Client: The target is adenosine deaminase-like protein from Decapoda: MYCSQSSNMDFLSYCKSLPKIELHAHLTGSLSDETVLRLLEAKRKEGAVNLPESAELTIQRGHNRTLEECFKLFGILHCLTDNLEAVKKITRDVIREFVSDNVRYLELRTTPKFIPDKMTKKDYIDTVLDTMIEEMKTNNIIVRLLLSIDRSRGVDDARNTVQLAKDYTTHEIYKTLICGIDVSGNPQSGKLTDYICVLEEAKKCGFRLAVHLAEIPSEEETLAVLKANIVDRIGHGTFIHLASGGSQELLDLVKHYQIPLEVCVSSNVKSGTVKNVQDHHLGLWRKEDHPLVICTDDKGIFSTSLSEEYCICAETFDLSKSDLIKMCISAVESTFLSHHEKHQLRLSIQDELNSLKGANNSFSGTD

The starting minibinder is: GAEEVQRRVYDLVREYLGDIPRFDEEDIRDFSADIYSFFSAALRQGGPEEEVFDILRRFLAEFRAL

Co-folded model of the target and the binder:
């Protein structure tokens, strides 16, 4: 008992030391309990909100939240994220927390938010982008943004989001920071096939597409979207593999195009799309020799970190340190960076991994 | 189905928040979409549907008071 707990903490420390890449992080779902508590304290000092006295306790329960406490957290987050100063603090803290977790490249995704008399969607995006620029000046991280389409909001909203992204392509600095479009939202909502045309328009404008696919059994929809040949990364992909409730046709198609999967183990288990970590489709896809990237999704809501996800995956599927190192390097290829930027990031990550190996060898203590 | 549950969630959010001056129809739609995502997750974890709706009603009542 004593050694087993110490061994787990040692391996988590190793995972924290790895230079990592995060490709599936929803901005407002990635707030740590510490950031939420800080925002709550600021709101109480303003005297402007009737947040319940139990809010701090709900935030502090972390992994132990009941369903009702999860709804309370959702409501607290909504009340706290209602102005541009909060958006700035959130973006800053989320980036810094990934930096602390040794993340070297981060793709944030966010649905542009409009609050009457407080902020427009453009104000929201500008604040996120400006904060990304400031944090990259003082931290060893590259940050890029995906604008999210919520499939529950309809095709007109999607078209407006793509148009908003297009408006940034003429800005000298911002045009390189918005690298793509995310399609997310409740998979039981809307018909994703209705979005193919607007997504083709986004692709023609130079945006890469990360699409939540097969979060639920949805073979016909998934097949149609994949055959459109517009998907650059798959969010989750739970029901694509034959053995996980997909089909051989879906599996073959994803493998043919070599479309990377963004695998979010804690998210899938806690949201109930996967019963337990041992049943996660990552175990199936490892056997397919296919691009996989371990991601957090909503690390704040799920009370996790990218290093914790690496540790969970390694323990569950017997990934060696060598396997994790290979995943760190191969994740570069799944980014929405340009060829030149990928080359530079790959060299930087490899240099950091080489330094880590050298340090470990020096302390082996084999006399 | 899924469309029926999504409509019930929307109707509840509108019932509890629809008369608040700072919540227009777009806000109601956006908020209910986010809530439906959490509700759907709870049902997938095996929660009885009416029990989850009871929790949602309590949440909306408390959130309204904020």
């Amino acid at each position: 008992m004593y050694c087993s707990q110490s061994s787990n903490m040692d391996f988590l420390s190793y995972c924290k030391s790895l230079p990592k890449i995060e490709l599936h992080a929803h901005l407002t779902g990635s707030l740590s309990d510490e950031t939420v508590l800080r925002l709550l304290e600021a709101k109480r000092k303003e005297g402007a909100v009737n947040l319940p006295e139990s809010a701090e306790l709900t935030i502090q329960r972390g992994h132990n939240r009941t369903l009702e406490e999860c709804f309370k957290l959702f409501g607290i987050l909504h009340c706290l994220t209602d102005n541009l100063e909060a958006v700035k603090k959130i973006t800053r803290d989320v980036i810094r927390e990934f930096v602390s977790d040794n993340v070297r490249y981060l793709e944030l995704r966010t649905t542009p938010k409009f609050i009457p008399d407080k902020m427009t969607k453009k104000d929201y995006i500008d604040t996120v982008l400006d904060t990304m620029i400031e944090e990259m000046k003082t931290n060893n991280i590259i940050v890029r943004l995906l604008l999210s389409i919520d499939r529950s909001r309809g095709v007109d909203d999607a078209r407006n989001t793509v148009q908003l992204a297009k408006d940034y392509t003429t800005h000298e600095i911002y045009k390189t920071l918005i690298c793509g479009i995310d399609v997310s939202g409740n998979p039981q909502s809307g018909k994703l096939t209705d979005y193919i045309c607007v997504l083709e328009e986004a692709k023609k404008c130079g945006f890469r597409l990360a699409v939540h696919l097969a979060e639920i059994p949805s073979e016909e929809e998934t097949l149609a979207v994949l055959k459109a040949n517009i998907v650059d990364r798959i969010g989750h992909g739970t029901f694509i593999h034959l053995a996980s409730g997909g089909s051989q046709e879906l599996l073959d198609l994803v493998k043919h195009y070599q479309i990377p999967l963004e695998v979010c183990v804690s998210s899938n288990v806690k949201s109930g799309t996967v019963k337990n970590v041992q049943d996660h489709h990552l175990g199936l896809w490892r056997k397919e020799d296919h691009p996989l990237v371990i991601c957090t999704d909503d690390k704040g809501i799920f009370s996790t970190s990218l290093s914790e996800e690496y540790c969970i995956c390694a323990e569950t599927f017997d990934l060696s340190k060598s396997d994790l190192i290979k995943m760190c390097i191969s994740a570069v290829e799944s980014t929405f960076l340009s060829h030149h930027e990928k080359h530079q990031l790959r060299l930087s990550i490899q240099d950091e991994l080489n330094s880590l190996k050298g340090a470990n060898n020096s302390f082996s203590g084999t006399d | 189905g899924a469309e029926e549950v999504q409509r019930r969630v929307y109707d509840l959010v509108r019932e509890y928040l629809g008369d608040i001056p700072r919540f227009d129809e777009e806000d109601i739609r956006d908020f209910s979409a986010d809530i439906y995502s959490f509700f759907s997750a709870a049902l997938r974890q095996g929660g009885p549907e009416e029990e989850v709706f009871d929790i949602l009603r309590r949440f909306l009542a408390e959130f309204r008071a904020l």

Consultant: All the structures and binding changes here are computed predictions, not measurements.

Client: Imagine a variant that differs only by binder Phe31 to Trp. How does its affinity compare?

Consultant: Predicted affinity is lower. This enlarges an aromatic side chain in helix 2, but neither design is placed reliably on the target, so contacts cannot explain the loss.

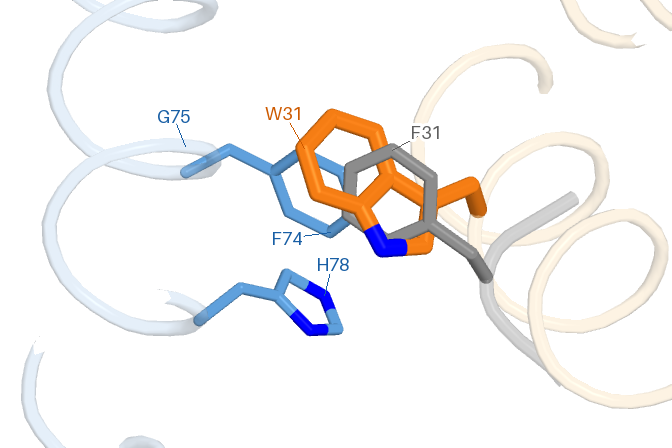
Binder Phe31 to Trp, with the old side chain gray, the new one orange, and target Phe74, Gly75 and His78 blue. The close-ups each come from a single predicted structure, whose polar contacts are dashed; the text goes by what most predictions agree on, which may be fewer bonds.

Client: Verdict on binder Arg44 to Tyr?

Consultant: Neutral, as modelled. Helix 2 trades a positive charge for an aromatic ring, and the binding arrangement stays uncertain. The starting design remains the parent, the best so far.

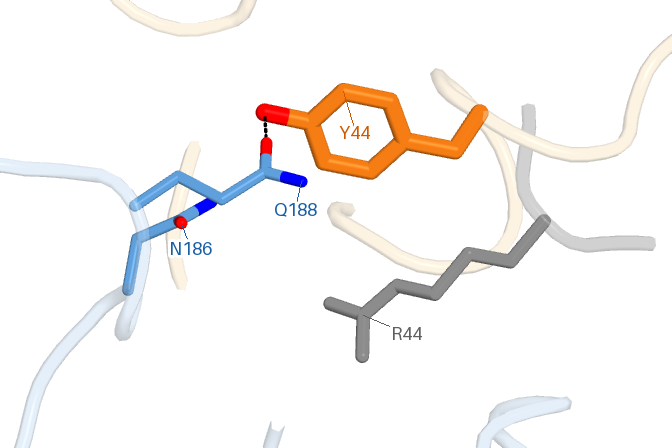
Binder Arg44 to Tyr with target Asn186 and Gln188, the parent overlaid on the variant's pose.

Client: So if I change binder Ile35 to Phe, does binding go down?

Consultant: Yes, it is predicted to drop. This helix 2 position stays hydrophobic and grows bulkier, but there is no dependable interface to interpret.

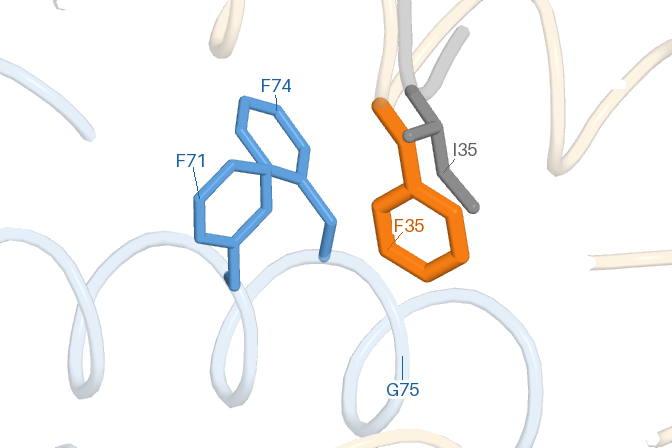
Binder Ile35 to Phe, with target Phe71, Phe74 and Gly75.

Client: Gain, loss or no change from binder Asp34 to Tyr?

Consultant: A predicted loss. A large ring replaces a small acid in helix 2. With both placements in doubt, the cause is unclear.

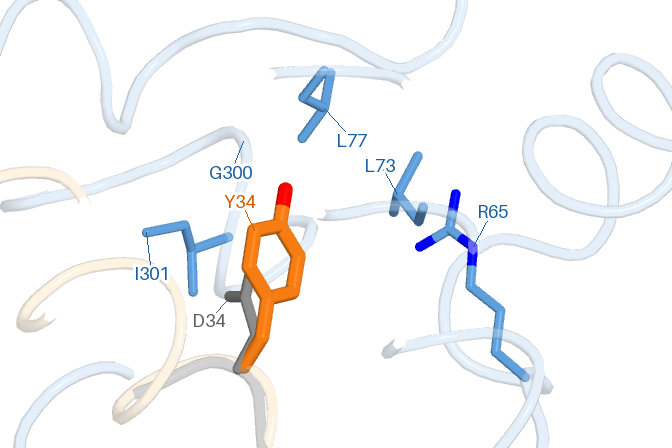
Binder Asp34 to Tyr with target Arg65, Leu73, Leu77 and Ile301, the parent overlaid on the variant's pose.

Client: Suppose the only difference is binder Phe31 to Gln. How does affinity compare?

Consultant: It is expected to be lower, again without trustworthy contacts. Both a larger ring and a polar amide fare worse than Phe here.

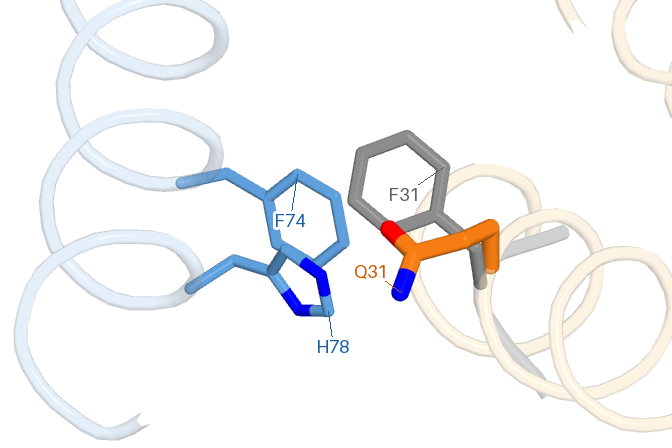
Binder Phe31 to Gln, with target Phe74 and His78.

Client: Your verdict on binder Phe59 to Ile?

Consultant: Detrimental in the prediction. Helix 3 exchanges a ring for a smaller, branched side chain. The ring may matter, but the docking is too uncertain to show why.

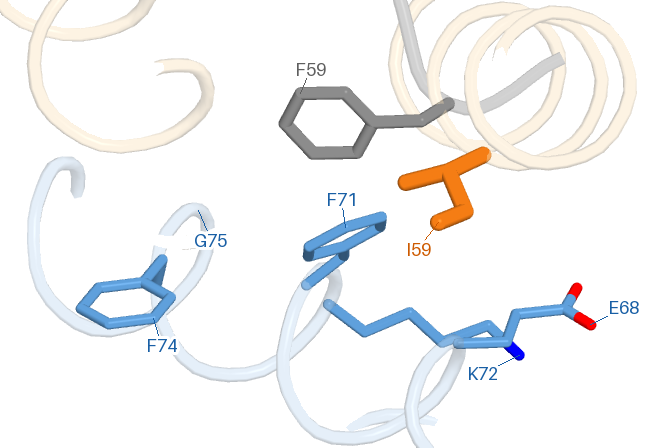
Binder Phe59 to Ile, with target Glu68, Phe71, Lys72, Phe74 and Gly75.

Client: If I introduce binder Gly47 to Met, does binding fall?

Consultant: No, predicted binding rises greatly. The binder now has a well-defined placement, with Met47, in a loop, resting against target Leu67. Glycine has no side chain to offer, so the added hydrophobic contact plausibly helps anchor the complex. This variant becomes the parent.

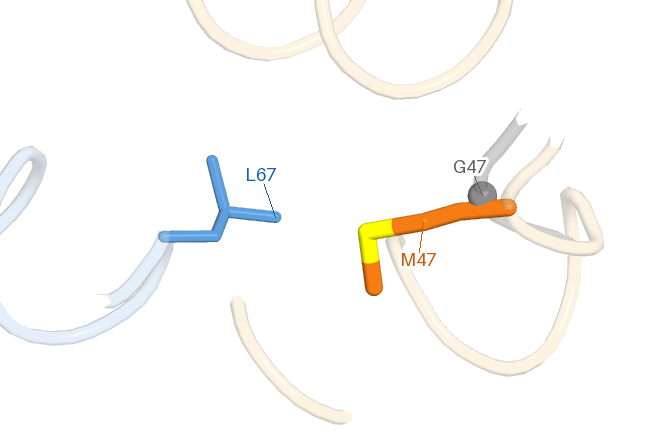
Binder Gly47 to Met, with target Leu67.

Client: Is binder Asp24 to Ser a gain, a loss or neither?

Consultant: Essentially no predicted change. In this binder loop, Asp grazes target Pro116, while Ser sits more fully against it. The closer contact brings no evident benefit, so the parent keeps Asp24.

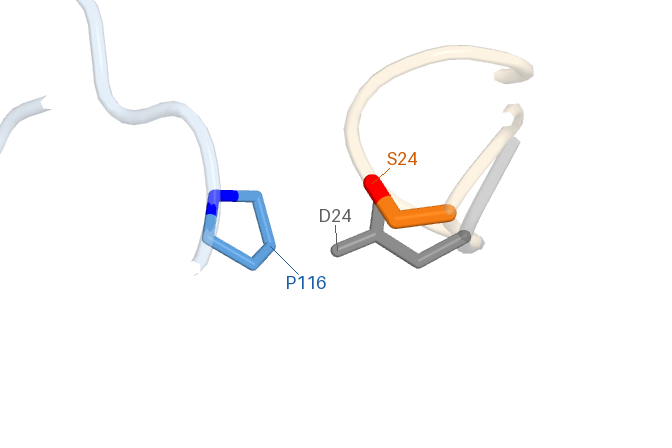
Binder Asp24 to Ser, with target Pro116.

Client: Picture the parent with just Phe38 to Ala. How does affinity compare?

Consultant: Modelled affinity is higher. From helix 2, Phe38 contacts target Cys70, Phe71, Phe74 and Ile301, whereas Ala retains only Phe71. Binder Ile35 also loses its contact with target Phe74, and binder Ser37 its hydrogen bond to target Asn186. Those losses don't explain an improvement. Perhaps the ring crowds this patch, or alanine's preference for helices helps. Ala38 is carried forward.

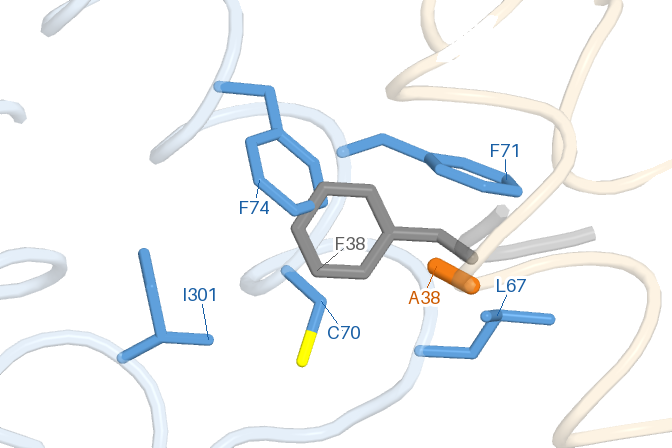
Binder Phe38 to Ala, with target Leu67, Cys70, Phe71, Phe74 and Ile301.

Client: What's the verdict on binder Leu56 to Ile?

Consultant: Strongly detrimental, by prediction. Leu56 in helix 3 lies against target Phe71, and with Ile the binder's placement becomes unreliable. The two are equal in size, but Ile branches nearer the backbone, which may disturb the helix or its fit against that ring. Leu stays.

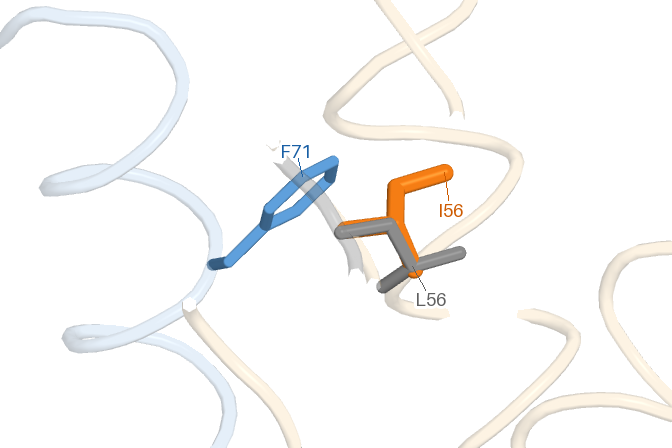
Binder Leu56 to Ile with target Phe71, the variant overlaid on the parent's pose.

Client: Does binding go down with binder Asp27 to Gly?

Consultant: No, it is predicted to hold steady. Asp27 in helix 2 leans on target His78, which Gly only brushes. That suggests the acid contributes little, though the substitution isn't kept.

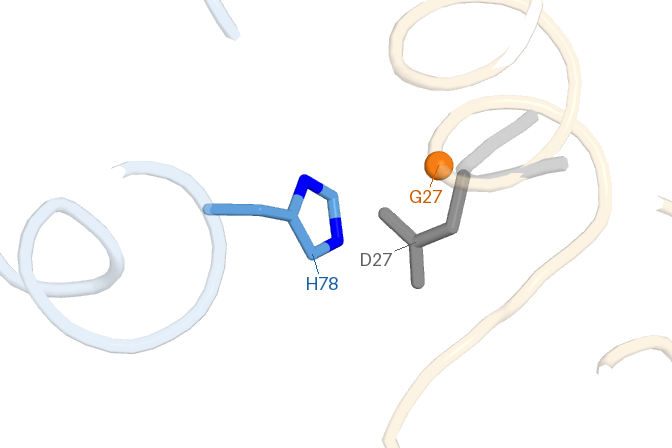
Binder Asp27 to Gly, with target His78.

Client: Gain, loss or no change from Asp24 to Ser, now that the parent carries Ala38?

Consultant: No appreciable change is predicted. Here both side chains merely skim target Pro116, consistent with a peripheral position where the charge matters little. The parent stays the same.

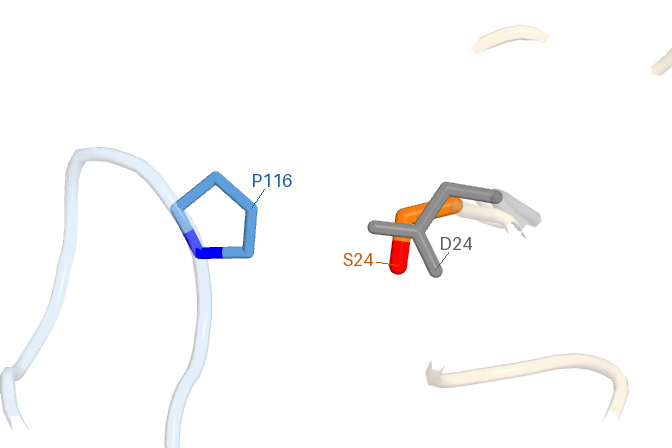
Binder Asp24 to Ser, shown with target Pro116.

Client: How would affinity compare with only binder Phe31 to Leu?

Consultant: Computed affinity is higher. Phe meets target Phe74, Gly75 and His78, and Leu keeps Phe74 and His78 while giving up Gly75. A compact hydrophobic side chain may fit better against this target helix. That would agree with the losses for bulky Trp and polar Gln, although those arise in a different parent. Leu31 is kept.

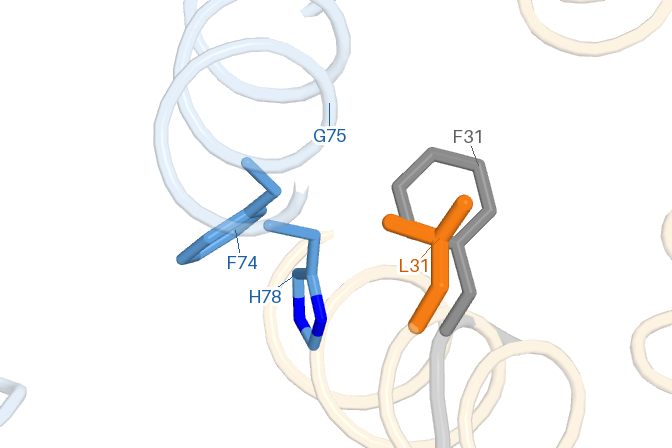
Binder Phe31 to Leu, with target Phe74, Gly75 and His78.

Client: Verdict on binder Phe59 to Asp?

Consultant: Predicted to be severely detrimental. Phe59 nestles against target Phe71 and Lys72, while the Asp variant has no clear binding arrangement. A short, charged group is probably a poor partner for the target's ring. Since Ile also loses in the starting design, hydrophobicity alone may not suffice. The parent retains Phe59.

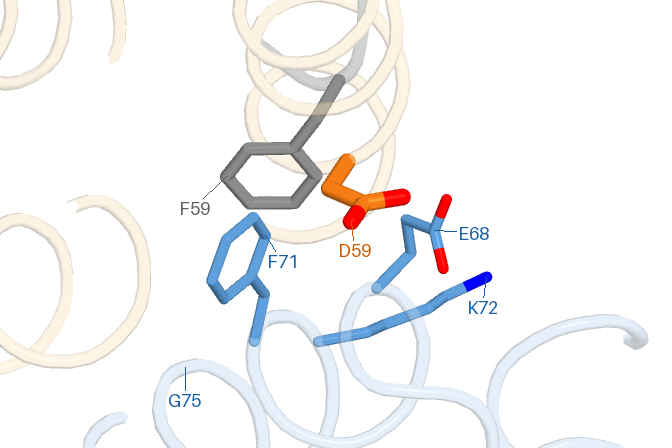
Binder Phe59 to Asp, with target Glu68, Phe71, Lys72 and Gly75.

Client: If I introduce binder Asp27 to Phe, does binding drop?

Consultant: No, it is expected to go up. In this parent, Asp27 has only a glancing contact with target Lys113, whereas Phe settles against target His78 and Cys79. Elsewhere, binder Gln45 gains contact with target Gly272, and binder Leu66 gains a backbone hydrogen bond to target Asn50. Since removing the acid with Gly is neutral, the benefit likely comes from the added ring and perhaps the accompanying shifts. Phe27 is kept.

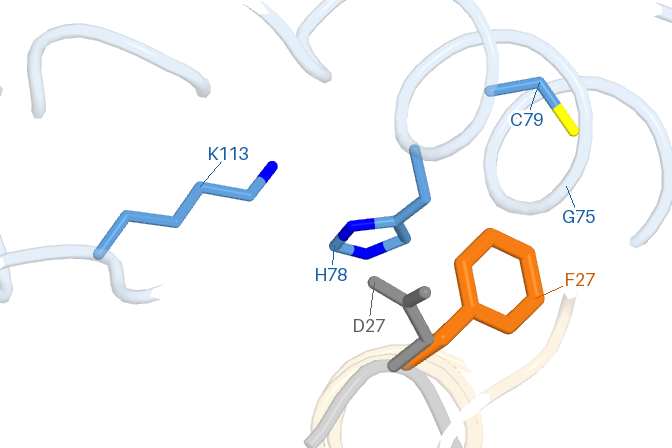
Binder Asp27 to Phe, with target Gly75, His78, Cys79 and Lys113.

Client: Which design is best overall?

Consultant: The one combining Gly47 to Met, Phe38 to Ala, Phe31 to Leu and Asp27 to Phe. Its predicted binding is far better than the starting design's, and its interface is modelled with confidence.

Its sequence is: GAEEVQRRVYDLVREYLGDIPRFDEEFIRDLSADIYSAFSAALRQGMPEEEVFDILRRFLAEFRAL

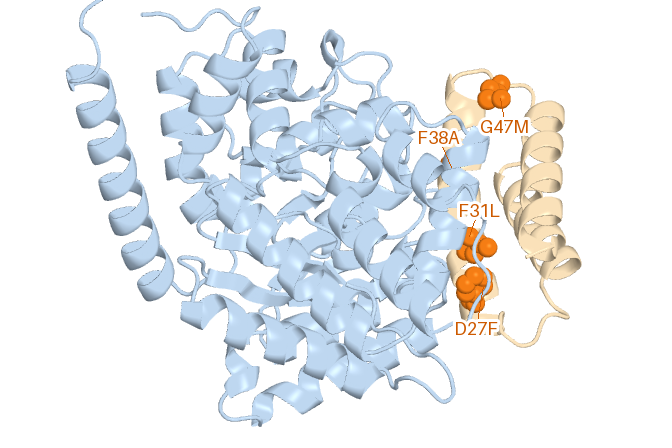
The whole final complex, with the target pale blue, the binder pale orange, and side chains that differ from the start as orange spheres.

Client: What does this target want from a binder?

Consultant: The predictions favor well-fitted hydrophobic coverage of the target's helical surface from Leu67 to Cys79. At one end, that means a nonpolar side chain such as Met at binder position 47, against target Leu67. Around target Phe71, they favor a small Ala at binder position 38, Leu at 56 and an aromatic Phe at 59. Farther along, compact binder Leu31 meets target Phe74 and His78, and aromatic binder Phe27 covers target His78 and Cys79.

Polar contacts border this patch in the final model. Binder Glu26 and Asp30 form salt bridges with target Arg153, binder Arg58 with target Glu68, and binder Glu62 with target Lys72. Binder Asp34 hydrogen bonds to target His78, and binder Ser37 and Ser40 to target Asn186. No variant establishes what these bonds contribute individually.

On the binder, the predictions argue most strongly against Ile at 56 and Asp at 59. They also disfavor Phe at 38 and, with less structural support, Trp or Gln at 31, Tyr at 34, Phe at 35 and Ile at 59. Shape appears to matter more than sheer bulk: the favored design adds a ring at 27 and gives up rings at 31 and 38.